Scientist: The target is a bacterial cytotoxin, or possibly one domain of it: MKIVRTDAFKKDFEKLPKTIQEKFEKKIILFISNIKHPSLRVKKMKGHKNRWEASIDMFYRFTFEIHQDFYLFRRIGPHDDVLKRL

The starting design is a minibinder of 94 residues: QYKRKDPAFRNRVLSHLEELLKEFQALAEKAKKSPKAAKEFAKKSKEKIRQYLGIREAFGGLKGEQKKRLKAIGKGIKEAIKENGFYALWAKAQ

Predicted structure:
Amino acid sequence: MKIVRTDAFKKDFEKLPKTIQEKFEKKIILFISNIKHPSLRVKKMKGHKNRWEASIDMFYRFTFEIHQDFYLFRRIGPHDDVLKRL
Amino acid sequence: QYKRKDPAFRNRVLSHLEELLKEFQALAEKAKKSPKAAKEFAKKSKEKIRQYLGIREAFGGLKGEQKKRLKAIGKGIKEAIKENGFYALWAKAQ
Repeated sequence: MKIVRTDAFKKDFEKLPKTIQEKFEKKIILFISNIKHPSLRVKKMKGHKNRWEASIDMFYRFTFEIHQDFYLFRRIGPHDDVLKRL
Repeated sequence: QYKRKDPAFRNRVLSHLEELLKEFQALAEKAKKSPKAAKEFAKKSKEKIRQYLGIREAFGGLKGEQKKRLKAIGKGIKEAIKENGFYALWAKAQ
């Protein structure tokens, strides 16, 4: 599975604390190798057909779509902010 | 895809994968001396193969230094597995 990041995701990522950026960078290795790992807490979002969320840590999450050949990473940030954004 | 920002992101992920490789190689050395460590090493070997193959696919089309770094990571995983008698796991995953 390839990884594609939206421009919005890249902008969100640049605004994150450095420690959260590093946590995500490590988490992506786990995500791509084992998306079902319990620490990721992958959950389908209500009201969308192809929108998922996963945990970076207790307070930070990211959202993504699952396609046949790639993941589309859409938003990343504090839990409440991510839930409000498309 | 936003090409200009992917190289920096890819470099950081590769650095983390290199750190994981060092930990795996340390476990490989312990596995030569301890049945408990050898059992853990066999389990971690499957995980490291999946991590390597997953990143190789996710970062498809790497060139230059990034391609060389990923290739070296794969070689490091392969050699550690081979030295501990688990080469069949590597060969099966290819």

How does it sit?

Colleague: The binder's first helix lays Phe9, Arg12, Val13, His16, Leu17 and Leu20 along the target helix bearing Glu25 and Ile29. Its second helix reaches target Met1, Ile3, Ile29 and Ile32, while its loop residue Asp6 pairs with target Arg5. All structures and outcomes here are computed predictions, plausible but unconfirmed by measurement.

Scientist: What does p.Gln1His do at the binder's N terminus?

Colleague: It scores level with the starting design, which remains our baseline. Neither side chain makes lasting contact with the target.

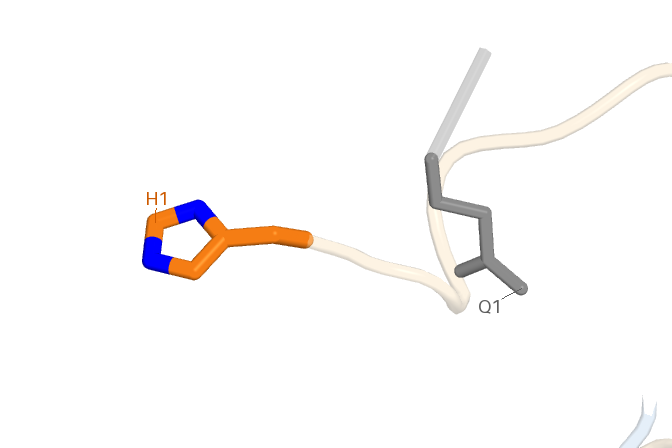
Close-up of p.Gln1His, with the old side chain gray and the new one orange; target residues, blue elsewhere, are too distant to appear. Each close-up shows one of several predicted models, with close polar atoms joined by dashes; only those that persist from model to model count as bonds in the text.

Scientist: And p.Arg50His, in the second helix?

Colleague: That candidate scores below the baseline. Arginine and histidine both merely graze target Ser33, so the contacts do not explain the drop.

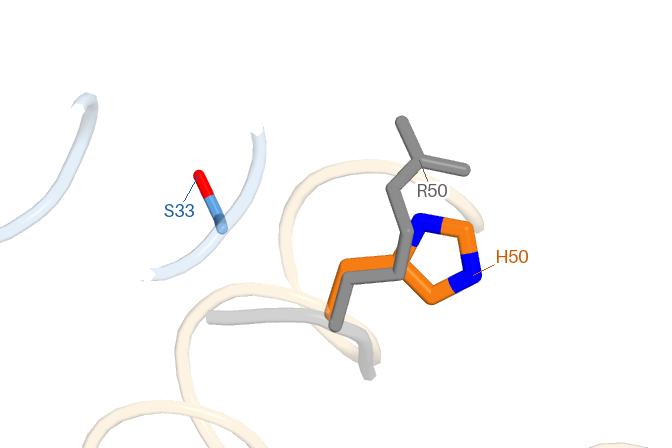
Replacement p.Arg50His beside target Ser33.

Scientist: What about p.Asp6Leu, in the opening loop?

Colleague: It is predicted to weaken binding greatly, and the binder cannot be placed reliably. Leucine cannot form aspartate's salt bridge with target Arg5, which may help anchor the loop.

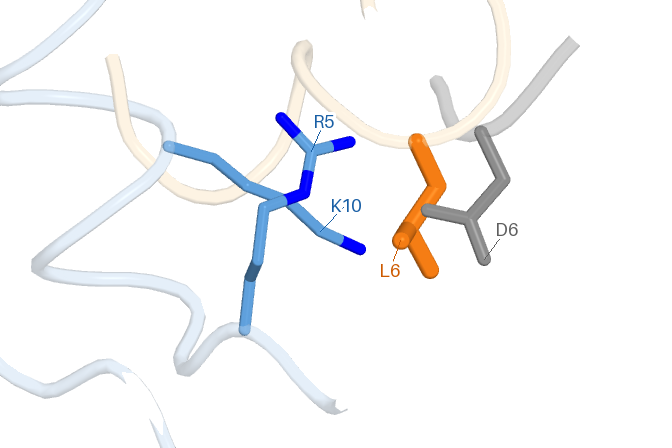
Replacement p.Asp6Leu, overlaid on the earlier pose, with target Arg5 and Lys10.

Scientist: Suppose p.Asp6Gln comes with p.Arg12Asn?

Colleague: The pair scores far below the baseline, with no dependable binding position. Neutral amides replace the charges that paired with target Arg5 and Glu25. Polarity alone seems insufficient, though the blame cannot be divided between the replacements.

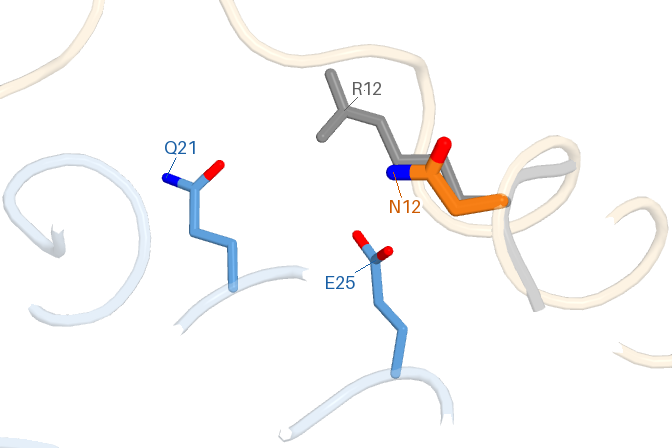
Replacement p.Arg12Asn, overlaid on the earlier pose, with target Gln21 and Glu25.

Scientist: How do p.Arg12Ile and p.Arg50Glu fare together?

Colleague: They are predicted to be very damaging, and the pose is uncertain. Isoleucine cannot pair with target Glu25, a plausible cause, but the charge reversal at binder position 50 may also contribute.

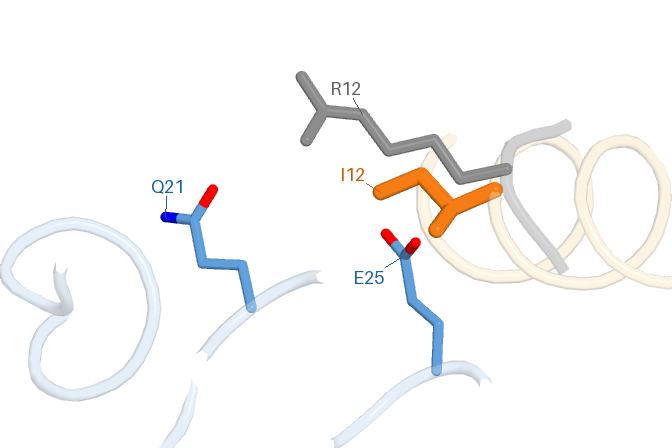
Replacement p.Arg12Ile near target Gln21 and Glu25.

Scientist: What of p.Lys3Glu in the loop, with p.Leu20Tyr in the first helix?

Colleague: This candidate is predicted to bind better and becomes the baseline. Lys3 had no stable partner, whereas Glu3 forms salt bridges with target Arg5 and Lys10, plus a backbone hydrogen bond with Arg5. Tyr20 rests against target Ile29 as leucine did, and binder Val13 loses touch with target Ile28. Either replacement could account for the gain.

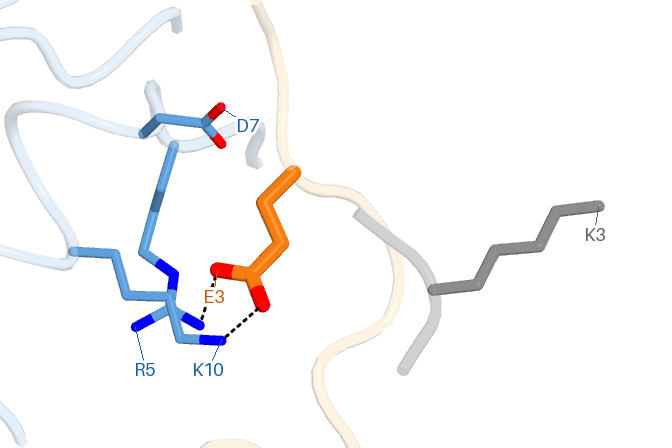
Replacement p.Lys3Glu with target Arg5, Asp7 and Lys10.

Scientist: From there, what does p.Arg12Val do alone?

Colleague: It scores far below the new baseline. Valine still touches target Glu25 but cannot form the salt bridge, and packing is lost between binder Asp6 and target Arg5, and between binder Phe9 and target Glu25. Arginine's charge and reach both appear valuable.

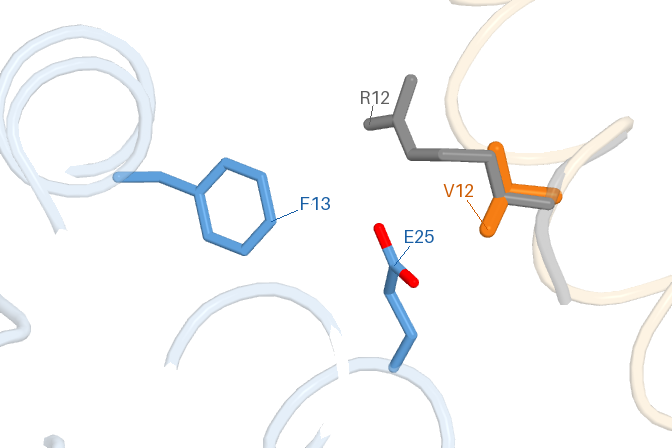
Replacement p.Arg12Val with target Phe13 and Glu25.

Scientist: And p.Ala58Ser, in the second helix?

Colleague: It is predicted to be tolerated, without gain, so alanine stays. Serine keeps the contacts with target Ile3 and Ile32 and adds a hydrogen bond to the backbone of target Met1. Binder Ile55 loses contact with Ile32, perhaps offsetting that bond.

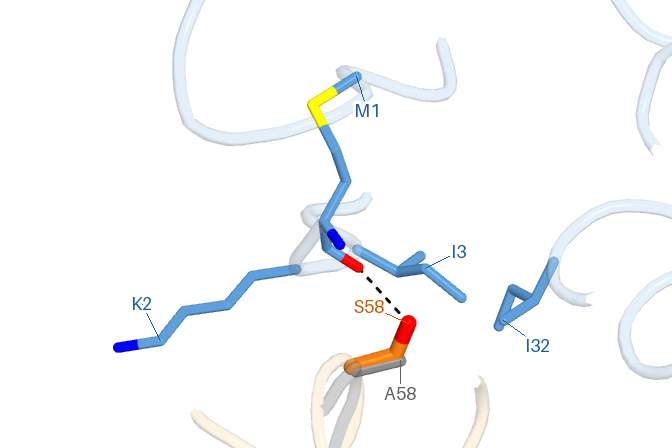
Replacement p.Ala58Ser among target Met1, Lys2, Ile3 and Ile32.

Scientist: What happens with p.Gln1Met plus p.Glu3Lys?

Colleague: The candidate scores about the same, and the baseline stands. Gln1, which now lies against target Asp7, gives way to a methionine that only brushes target Val4. Lys3 gives up the links to target Arg5 and Lys10, suggesting that Glu3's salt bridges are dispensable, unless methionine compensates.

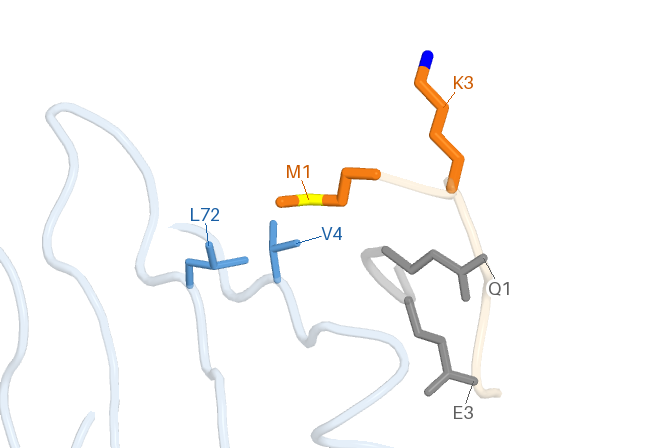
Replacements p.Glu3Lys and p.Gln1Met with target Val4 and Leu72.

Scientist: How about p.Phe9Tyr, in the first helix?

Colleague: It is predicted to bind worse. The ring still meets target Arg5 and Phe24 but no longer Glu25. The added hydroxyl may fit poorly here and shift the ring.

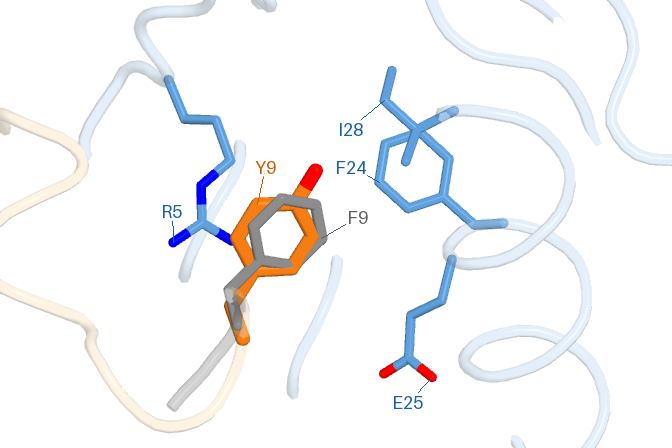
Replacement p.Phe9Tyr among target Arg5, Phe24, Glu25 and Ile28.

Scientist: And p.Phe9Leu together with p.His16Tyr?

Colleague: That scores far below the baseline and yields no trustworthy pose. Leucine removes the ring lying against target Phe24, while tyrosine replaces a histidine that hydrogen-bonds to target Glu25 and touches Lys26. Either change, or both, could be responsible.

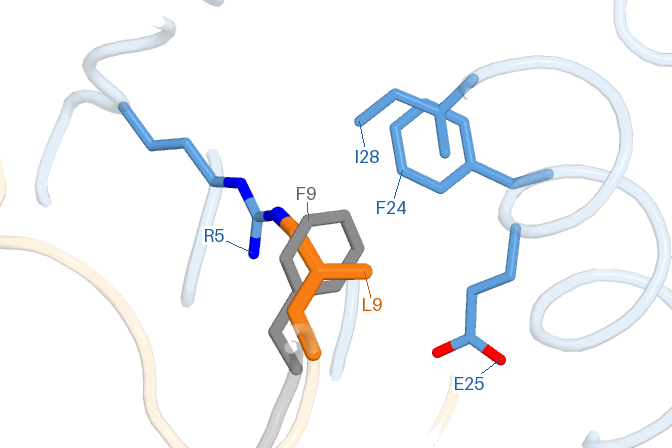
Replacement p.Phe9Leu with target Arg5, Phe24, Glu25 and Ile28.

Scientist: What does p.Tyr20Arg do?

Colleague: It is predicted to weaken binding sharply. Tyrosine lies against target Ile29, whereas arginine only skims Ile29 and Lys26. A flexible, positive side chain probably suits neither that hydrophobic surface nor the nearby lysine.

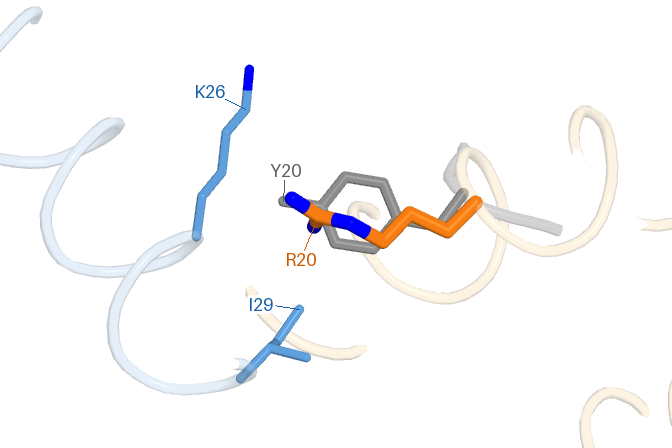
Replacement p.Tyr20Arg beside target Lys26 and Ile29.

Scientist: And p.Ile55Val, in the second helix?

Colleague: It scores above the baseline and is carried forward. The smaller valine keeps contact with target Ile32 but leaves Ile29. Meanwhile binder Phe59 gains contact with target Ile3, and binder Glu3 with target Val4. Trimming the side chain may let the binder settle more comfortably.

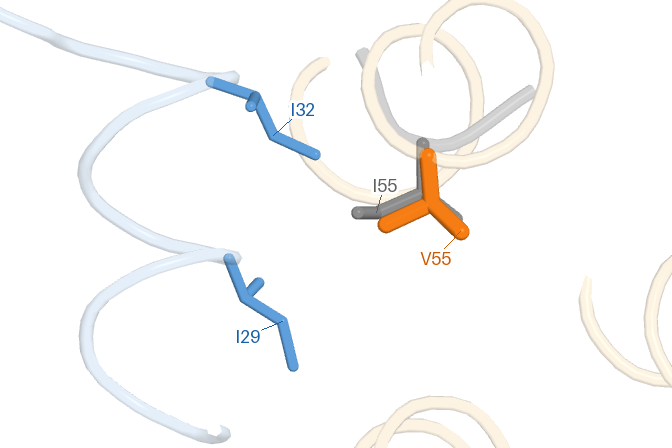
Replacement p.Ile55Val beside target Ile29 and Ile32.

Scientist: What about p.Leu17Asn, in the first helix?

Colleague: It is predicted to be highly damaging, leaving the binder's placement unresolved. Leucine sits against target Ile29, and polar asparagine is probably a poor partner for that hydrocarbon side chain.

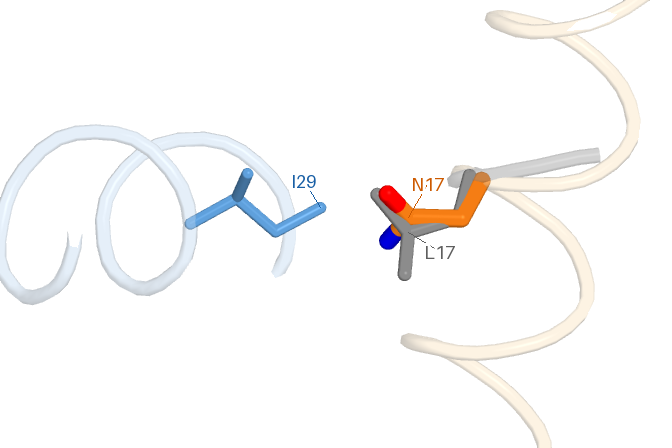
Replacement p.Leu17Asn, overlaid on the earlier pose, with target Ile29.

Scientist: Suppose p.Tyr20Pro is combined with p.Phe59Tyr?

Colleague: The candidate is predicted to bind far worse, and its pose is unreliable. Proline removes the ring at target Ile29 and may distort the first helix, while Tyr59 adds a hydroxyl to the ring that met target Ile3. Their effects cannot be separated.

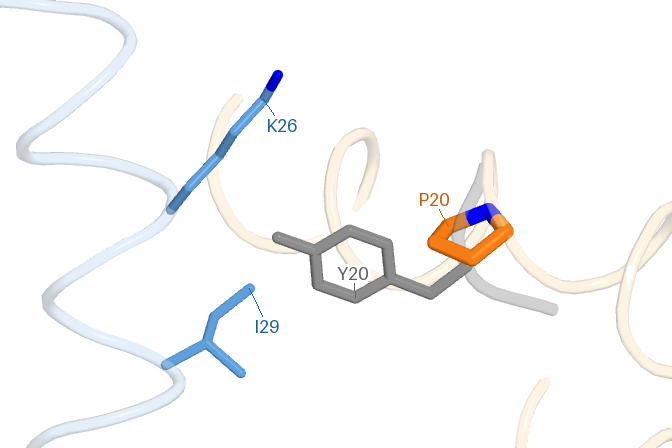
Replacement p.Tyr20Pro near target Lys26 and Ile29.

Scientist: How does p.Phe9Tyr fare now that Val55 is present?

Colleague: It scores far below this baseline. Again the ring keeps target Arg5 and Phe24 and loses Glu25, and this time binder Phe59 also parts from target Ile3. The disturbance seems to spread across the interface.

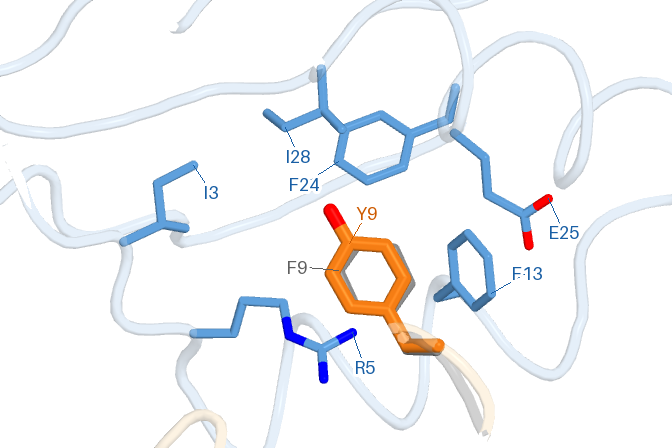
Replacement p.Phe9Tyr among target Ile3, Arg5, Phe13, Phe24, Glu25 and Ile28.

Scientist: And p.Lys5Phe, in the opening loop?

Colleague: It is predicted to strengthen binding greatly and joins the baseline. Lysine had no persistent contact, but the new ring nestles among target Ile3, Val4, Arg5, Phe9, Ile28 and Phe73. Covering this largely hydrophobic patch probably explains the gain. The binder's own Phe9 also reaches target Phe13, and its Asp6 pairs with target Lys10. Binder Glu3, however, loses its packing on target Val4 and Arg5 and a hydrogen bond to the Arg5 backbone, and approaches the like charge of target Asp7.

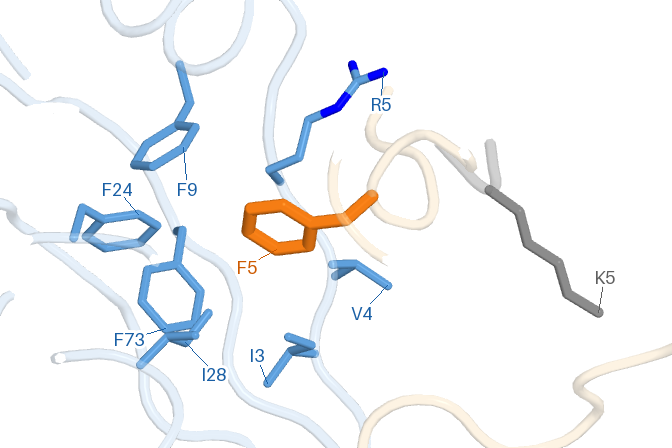
Replacement p.Lys5Phe among target Ile3, Val4, Arg5, Phe9, Phe24, Ile28 and Phe73.

Scientist: What follows from p.Leu17Lys with p.Tyr20Leu?

Colleague: Together they score far below the baseline. Lys17 still touches target Ile29, but Leu20 has no lasting contact. Binder Phe5 loses target Val4 and binder Asp6 loses its bridge to target Lys10, although binder Gln51 gains target Ser33. Charge beside Ile29 and a smaller residue at position 20 may both be costly.

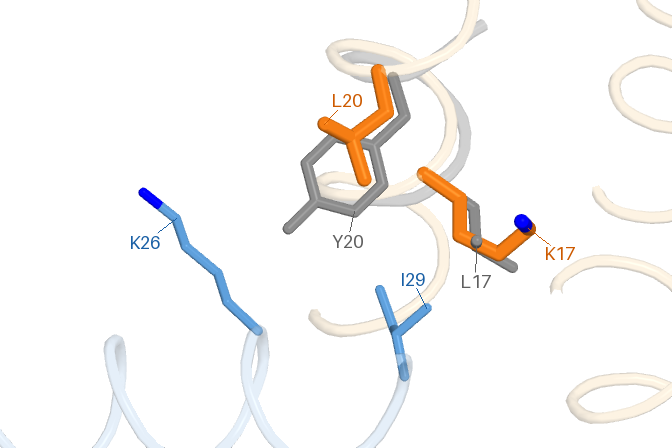
Replacements p.Leu17Lys and p.Tyr20Leu beside target Lys26 and Ile29.

Scientist: And p.Gln1Tyr?

Colleague: Predicted binding is essentially unchanged, so glutamine stays. Both residues only brush target Thr6 and Asp7, apparently leaving the ring little to cover.

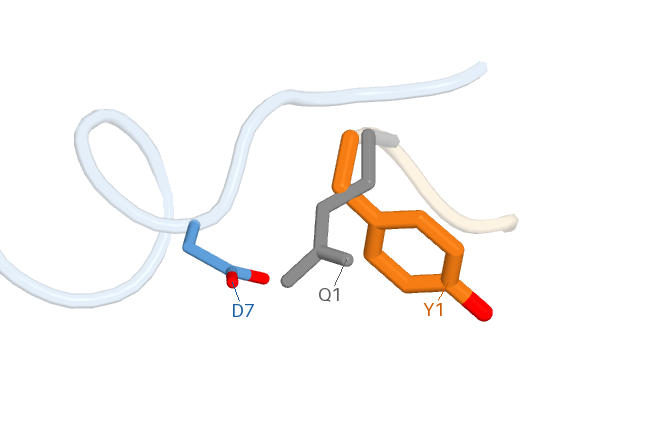
Replacement p.Gln1Tyr near target Asp7.

Scientist: Which design comes out best overall?

Colleague: The one carrying p.Lys3Glu, p.Lys5Phe, p.Leu20Tyr and p.Ile55Val. It scores far above the start and has a confidently predicted interface: QYERFDPAFRNRVLSHLEEYLKEFQALAEKAKKSPKAAKEFAKKSKEKIRQYLGVREAFGGLKGEQKKRLKAIGKGIKEAIKENGFYALWAKAQ

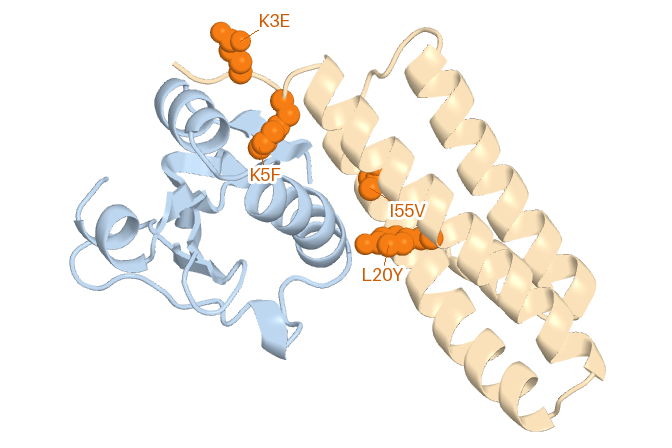
The final complex, with the target pale blue, the binder pale orange and the side chains that differ from the start as orange spheres.

Scientist: So what does this target want from a binder?

Colleague: The predictions favor hydrophobic coverage flanked by complementary charges. Phenylalanine at binder position 5 covers the patch around target Ile3, Ile28 and Phe73, and phenylalanine at position 9 meets target Phe13 and Phe24. Binder Leu17 and Tyr20 supply nonpolar surface for target Ile29. In the second helix, compact Val55 and Ala58 meet target Ile32, with serine tolerated at 58, and Phe59 lies against target Ile3.

For polar partners, they favor an acidic residue at position 6, facing target Arg5 and Lys10, and a long, positive arginine at 12, facing target Glu25. Binder His16 also hydrogen-bonds to Glu25, though its contribution is never isolated. Position 1 is permissive, and the case for Glu3 is uncertain.

They argue against removing the charge at 6 or 12, adding a hydroxyl at 9, or putting asparagine at 17 or arginine at 20. Lysine at 17 and proline at 20 also look risky, although each appears only alongside another replacement.